Reading an antibody's fit against the DAC domain of DisA

A phenylalanine sat at the heart of this site, in a loop just after a pair of glycines, with hydrophobic side chains and acidic residues nearby. It belonged to the DAC domain of DisA, the DNA integrity scanning protein of Mycobacterium tuberculosis, and the binder facing it was an antibody Fv. None of these antibodies was made or tested, so every structure and outcome here is a computed prediction.

Target sequence: RPTLREAVARLAPGTGLRDGLERILRGRTGALIVLGHDENVEAICDGGFSLDVRYAATRLRELCKMDGAVVLSTDGSRIVRANVQLVPDPSIPTDESGTRHRSAERAAIQTGYPVISVSHSMNIVTVYVRGERHVLTDS

Starting antibody: VH: QVQLVQSGAEVKKPGASVKVSCKAFGYTFILYLMHWVRQAPGQGLEWVGWIYPLLDITRYAQKFQGRVTMTRDTSISTAYMELSRLRSDDTAVYYCARTGSGSKPEVILYWGQGTMVTVSS VL: DIQMTQSPSSVSASVGDRVTIACQASQSVYNRLNWYQQRPGKAPQLLIYKASSLQSGVPSRFSGSGSGTDFTLTINSLQPEDFATYYCQQTYSTRYTFGGGTKLEIK

Co-folded model of the target and the binder:
């Protein structure tokens, strides 16, 4: 399972994932993105259609307009599922106040994969990994 | 209310192609997967493929790879399925079908009336 | 493609009977399994989604169970309108597959 440092490296300027997140912020939409897919991720996915296409920042942007989460493959090369309601264990503690951020933190703890939450109202991107968080500002 | 209206019955000879249309009403066309499912007379349901109109992405059943093409025209909210190199065992009713919303985005829920395609010499 | 095996292929039963129909996947599909009912000359209609969730408007005598590879549709106290063909379908894969169907006939 990735460390926070490894997850944040995938968001470095010039990466495809960073480009996708910047497009989402400019579009003033929220997002919830799981950076991995296995049986543990499947167990917390309610609904969501199977897509399995090569990752593109423009595709991520458009898919994040829909309700729910987008699930990427573990290496980030493919978009696996879209329109997913994440239903992590509600007993997992979280200090987050927004529903999206609470789901992201719990999902990251439960699955061990990085989960990204984008708040358009606060103009921030937050990465959650195994109980840690990192706020990424566009500055 | 969601409504899917398909083109009329077709009679084709072996080796020809057929293109069936499915016009969508009552919802935002580009936001939902559109599936195609066929059923030969007296036989079971067979999934042909889907198109996601927003991104123009398709997936086809392995059996139909290389013979089926699914397209759409978003300006008129219409999906198309074209099947080439027709054989007599392609004789079937072809349905377009849309998935649900909320907790059912992967679940086929709304069906067109079906289009009978008959392939005979 | 994931193979879906339905059994039996047909069953005869009387009004009031309890019927079970089985569906087996060639690999785990988790809970991404639906059941459809099809009457002659009509398009299929959704009965059960996510293995056990009852679609709105479907009578409570229908129920679904199972996960992974083995699934069951149960119809309690059959009614005249239940004589139809039933299909399972997995939606776990990008390529969906239906089972072969089970025809339920009046005895």

Residues are numbered sequentially along each chain, not by an antibody scheme, and the antibody's are marked heavy or light. At the start, target Phe49 lay against heavy Leu33, Tyr52 and Glu106. Heavy CDR2 reached the helix bearing target Glu62 and Leu63, while the light chain met target Glu39, Glu42 and Asp46, the last through a salt bridge from light Lys50. Each round made substitutions in the best design so far, called the template.

Round 1 gave the antibody light Tyr30→Ile and light Arg32→Tyr, and it was predicted to bind far worse. Light Tyr30 had rested against target Glu39 and Glu42, while light Arg32 had formed a salt bridge with Glu42 and hydrogen bonds to the backbone of target Gly47 and Gly48. The variant could not be placed reliably on the target. Losing the arginine's charge was a plausible cause, though the substitutions were not separated.

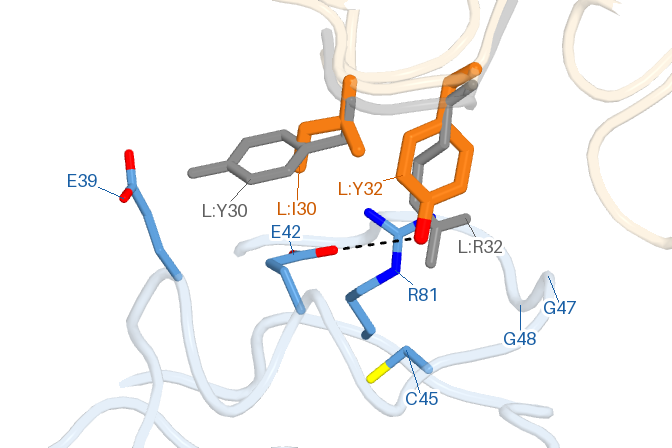
Light Arg32→Tyr and Tyr30→Ile near target Glu39, Glu42, Gly47, Gly48 and Arg81, with old side chains in gray, new ones in orange and target residues in blue. In every panel, a dashed line is a polar contact in that particular model; the text goes by what most predictions agree on, which may be fewer bonds.

Round 2 set heavy Glu106→Gln against the template, and its computed binding was far inferior. The glutamate had lain against target Gly47 and Phe49, and the glutamine variant had no trustworthy bound arrangement. The swap removed a charge with little change in shape, but the glutamate had shown no salt bridge, so its contacts did not explain the loss.

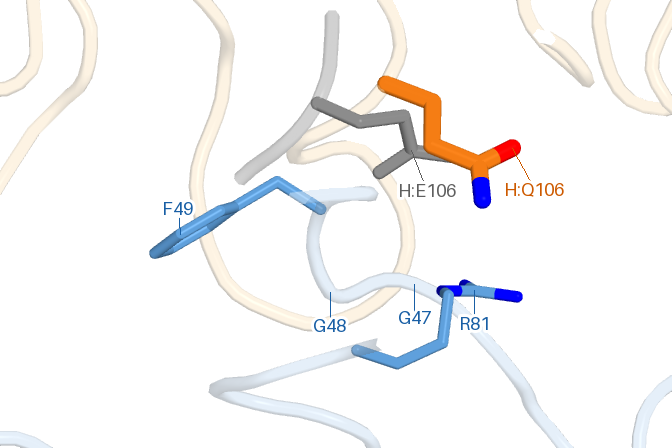
Heavy Glu106→Gln beside target Gly47, Gly48, Phe49 and Arg81.

In round 3, introducing heavy Trp50→Tyr and heavy Arg59→Trp increased predicted affinity, and the variant became the template. Heavy position 50 traded contact with target Leu51 for a hydrogen bond to the backbone of target Ser50. Heavy Trp59 kept the arginine's bond to the target Leu51 backbone and leaned on target Asp52 instead of bonding to it. A positive charge close to target Arg78 also disappeared. Either the new bond or the relief from repulsion may have helped.

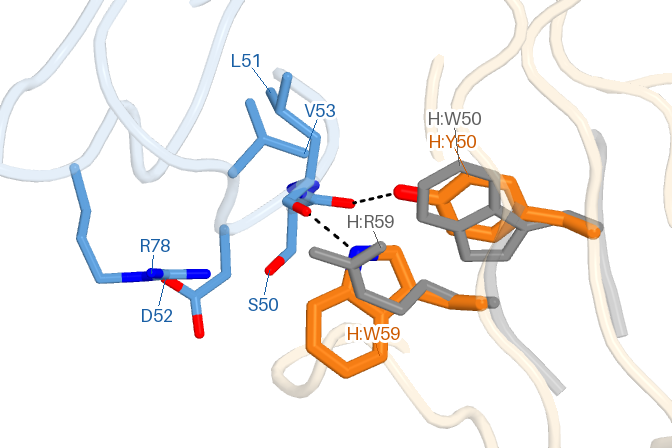
Heavy Arg59→Trp and Trp50→Tyr with target Ser50, Leu51, Asp52 and Arg78.

The heavy Glu106→Asp mutant of round 4 was expected to bind about as well as the template, which stayed in place. The shorter acid still touched target Phe49 and made a backbone-to-backbone hydrogen bond with target Gly48, while light Arg32 lost its bond to that glycine. Taken with the glutamine result, this suggested that charge mattered more here than length.

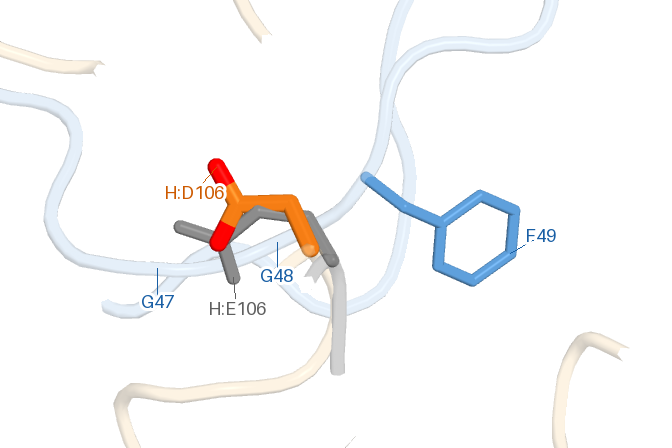
Heavy Glu106→Asp beside target Gly47, Gly48 and Phe49.

Modelled binding after heavy Trp59→Arg and light Tyr30→Phe, in round 5, was far weaker. The arginine regained its bond to the target Asp52 backbone but again brought positive charge near target Arg78. Light Phe30 touched the same glutamates as the tyrosine had, and elsewhere light Thr94 lost its hydrogen bond to target Ser50. The arginine looked the likelier culprit.

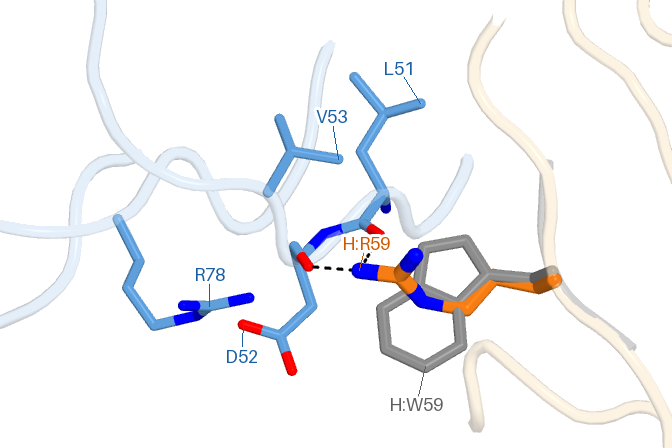
Heavy Trp59→Arg with target Leu51, Asp52, Val53 and Arg78.

For round 6, heavy Tyr52→Lys with heavy Pro105→Ser, the computed verdict was much worse binding. The tyrosine ring had covered target Phe49 and Leu63, whereas the lysine reached only target Met66. The serine replaced the proline's packing against target Gly48 and Asn83 with hydrogen bonds to their backbones. Those bonds probably could not make up for putting a charge where a ring had shielded a hydrophobic patch.

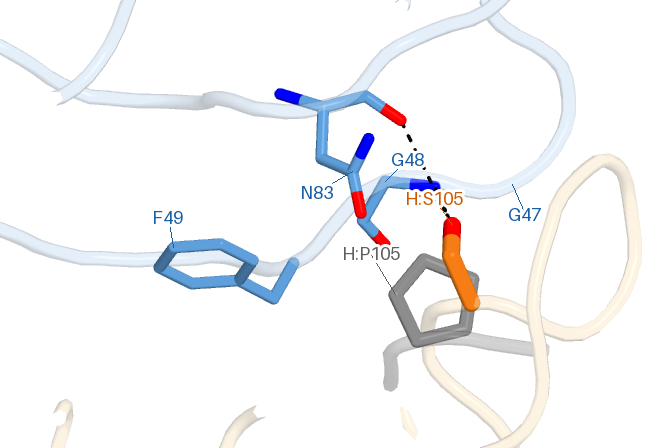
Heavy Pro105→Ser beside target Gly47, Gly48, Phe49 and Asn83.

Given light Tyr30→Phe and light Thr94→Ser in round 7, the antibody was predicted to bind better, and both substitutions entered the template. Light Phe30 stayed against target Glu39 and Glu42. Light Ser94 kept the hydrogen bond from its own backbone to target Ser50, and exchanged the threonine's packing for side-chain bonds to Ser50 and the target Leu51 backbone. Without the methyl group, the hydroxyl may have approached the loop more easily. The gain also cast further suspicion on the arginine in round 5.

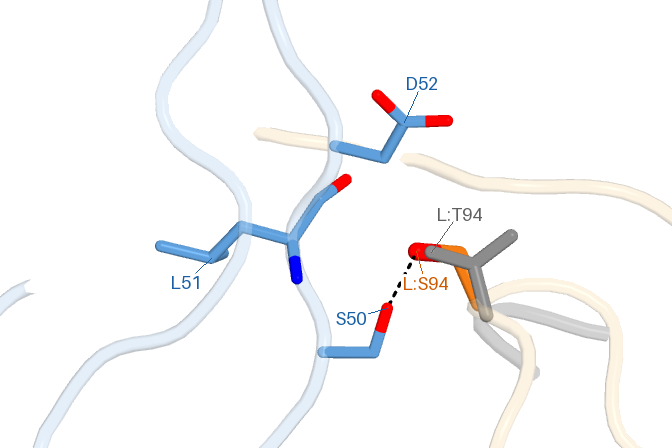
Light Thr94→Ser with target Ser50, Leu51 and Asp52.

Round 8 compared light Thr91→Tyr plus light Ser94→Gln with the template, and predicted binding was far poorer. Light Thr91 had only grazed target Arg81, and the tyrosine found no lasting contact. The glutamine still bonded to target Ser50 but no longer to the Leu51 backbone. Both substitutions added bulk, which may have crowded this part of the interface.

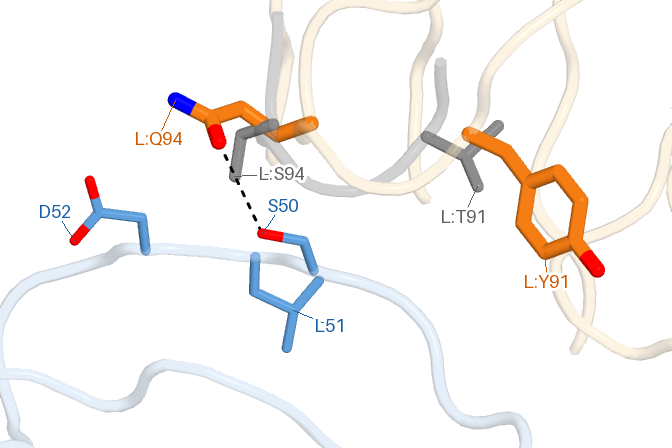
Light Ser94→Gln and Thr91→Tyr with target Ser50, Leu51 and Asp52.

Introducing heavy Trp59→Thr and light Arg32→Asn in round 9 sharply decreased computed affinity. The threonine kept none of the tryptophan's hold on target Leu51 and Asp52. The asparagine offered target Glu42 a hydrogen bond in place of a salt bridge and no longer bonded to the loop's glycines. Both side chains seemed too short for their sites, though the loss could not be divided between them.

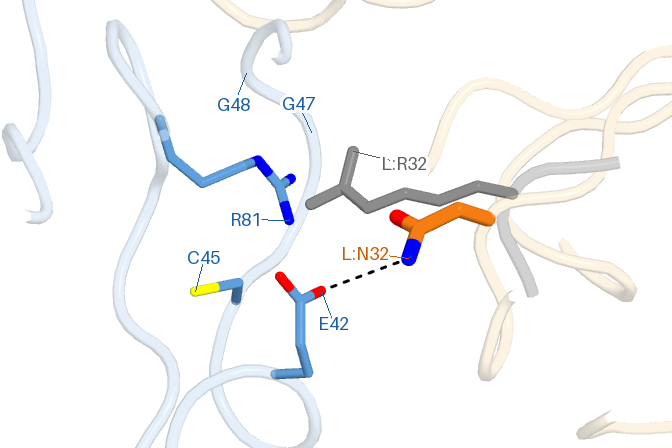
Light Arg32→Asn near target Glu42, Gly47, Gly48 and Arg81.

The round 10 mutant, heavy Tyr50→Trp with heavy Pro105→Ala, was expected to bind much as the template did, and was not carried forward. The tryptophan gave up the bond to the target Ser50 backbone and returned to target Leu51. Where the proline had pressed against target Gly47, Gly48 and Asn83, the alanine only brushed the surface.

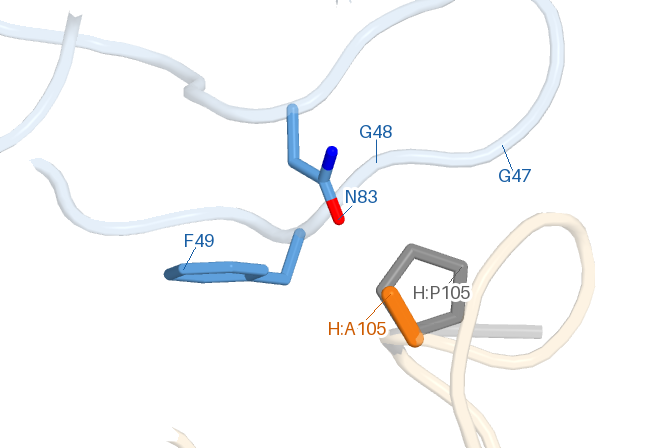
Heavy Pro105→Ala beside target Gly47, Gly48, Phe49 and Asn83.

In round 11, predicted binding after heavy Pro105→Ala alone was slightly stronger, making this the new template. The alanine settled against target Gly48 only. Light Ser94 gained a bond to the target Ser50 backbone, while light Arg32 lost its bond to Gly48, so the contacts gave no clear reason for the gain. Comparison with round 10 hinted that tyrosine had a small edge over tryptophan at heavy position 50.

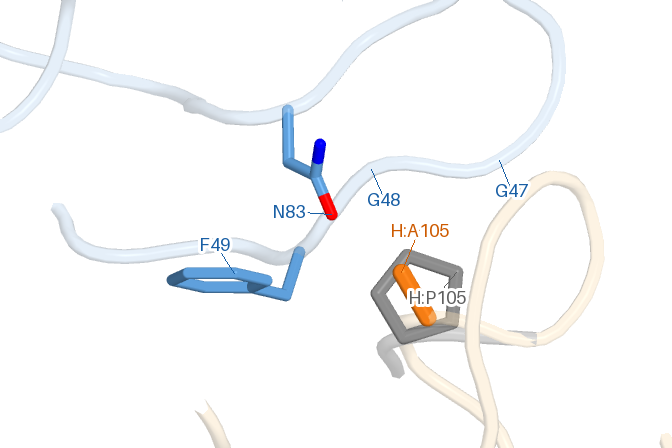
Heavy Pro105→Ala with target Gly47, Gly48, Phe49 and Asn83.

Round 12 paired light Phe30→Tyr with light Ser93→Gly, and the modelled verdict was worse binding. Either ring lay against target Glu39 and Glu42, and either residue at light position 93 scarcely met target Ser50. Light Ser94, however, lost its bond to the Ser50 backbone. A neighboring glycine may have loosened that antibody loop, but the restored tyrosine could also have contributed.

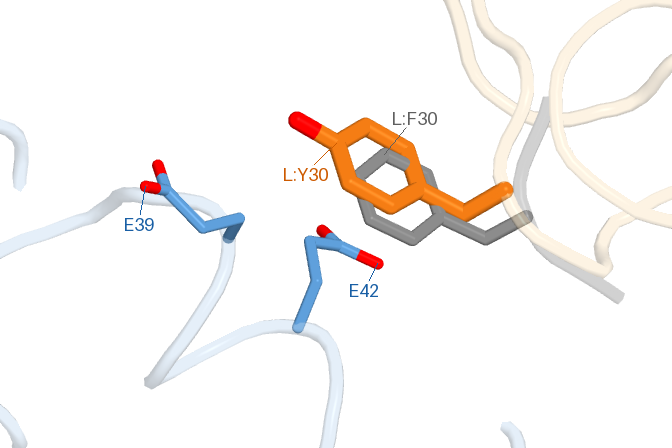
Light Phe30→Tyr with target Glu39 and Glu42.

With heavy Leu55→Asp in round 13, the antibody was predicted to bind far worse. The leucine had nestled against target Arg59, Glu62 and Leu63. The aspartate touched only Glu62, setting one negative charge beside another. Nearby, heavy Tyr52 came away from target Phe49, and heavy Ile57 from target Leu51 and Val53. Repulsion and lost hydrophobic contact probably acted together.

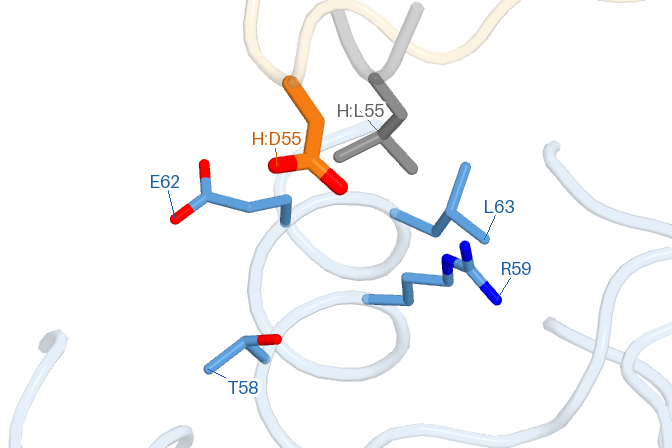
Heavy Leu55→Asp near target Thr58, Arg59, Glu62 and Leu63.

Round 14 set heavy Leu31→Asp and heavy Trp59→Arg against the template, and computed binding was inferior. The leucine's faint contact with target Met66 vanished. The arginine formed a salt bridge with target Asp52 but once more sat near target Arg78, and heavy Tyr52 and Leu55 each lost some contact with the target helix. The new salt bridge was apparently not enough to offset the pair's costs.

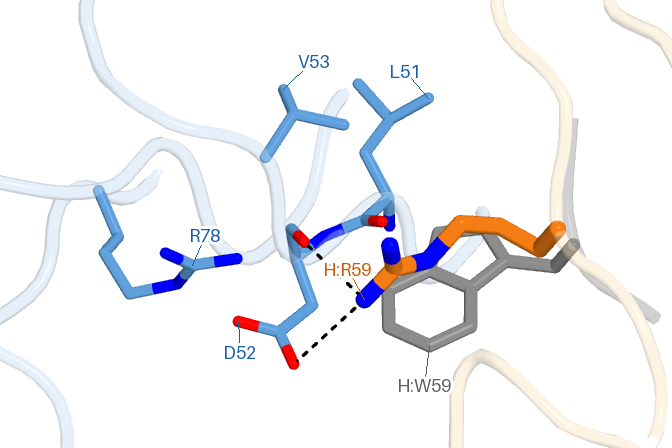
Heavy Trp59→Arg beside target Leu51, Asp52, Val53 and Arg78.

The best design overall came from round 11. It carried heavy Trp50→Tyr, Arg59→Trp and Pro105→Ala with light Tyr30→Phe and Thr94→Ser. It was predicted to bind far better than the start, with a confidently modelled interface.

Final antibody: VH: QVQLVQSGAEVKKPGASVKVSCKAFGYTFILYLMHWVRQAPGQGLEWVGYIYPLLDITWYAQKFQGRVTMTRDTSISTAYMELSRLRSDDTAVYYCARTGSGSKAEVILYWGQGTMVTVSS VL: DIQMTQSPSSVSASVGDRVTIACQASQSVFNRLNWYQQRPGKAPQLLIYKASSLQSGVPSRFSGSGSGTDFTLTINSLQPEDFATYYCQQTYSSRYTFGGGTKLEIK

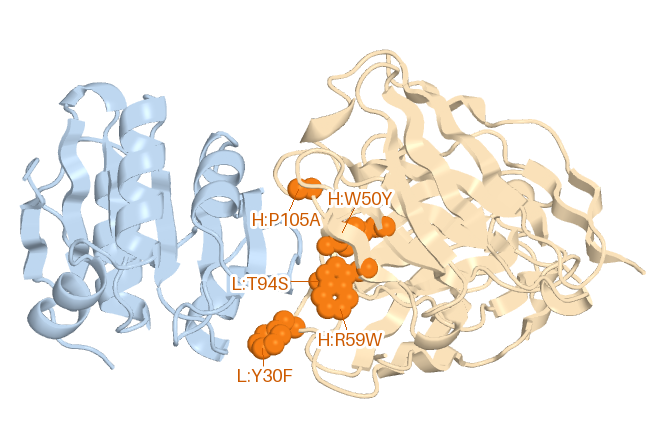
The whole final complex, with the target in pale blue, the antibody in pale orange and side chains that differ from the start as orange spheres.

The predictions favored hydrophobic cover for target Phe49, Leu51, Val53, Leu63 and Met66, supplied by heavy Leu33, Tyr52, Leu55 and Ile57. Along the backbone of target Ser50 and Leu51, they favored uncharged hydrogen-bonding side chains: tyrosine at heavy 50, tryptophan at heavy 59 and a small serine at light 94. The target's acidic patch was met by light Arg32 and Lys50, with the ring of light Phe30 alongside. Heavy 106 appeared to need an acid of either length, and heavy 105 slightly preferred alanine to proline.

The clearest things to avoid, each predicted from a lone substitution, were an acid at heavy 55 and a neutral amide at heavy 106. Paired substitutions argued less directly against arginine or threonine at heavy 59, lysine at heavy 52, replacing light Arg32, glycine at light 93, and extra bulk at light 91 and 94.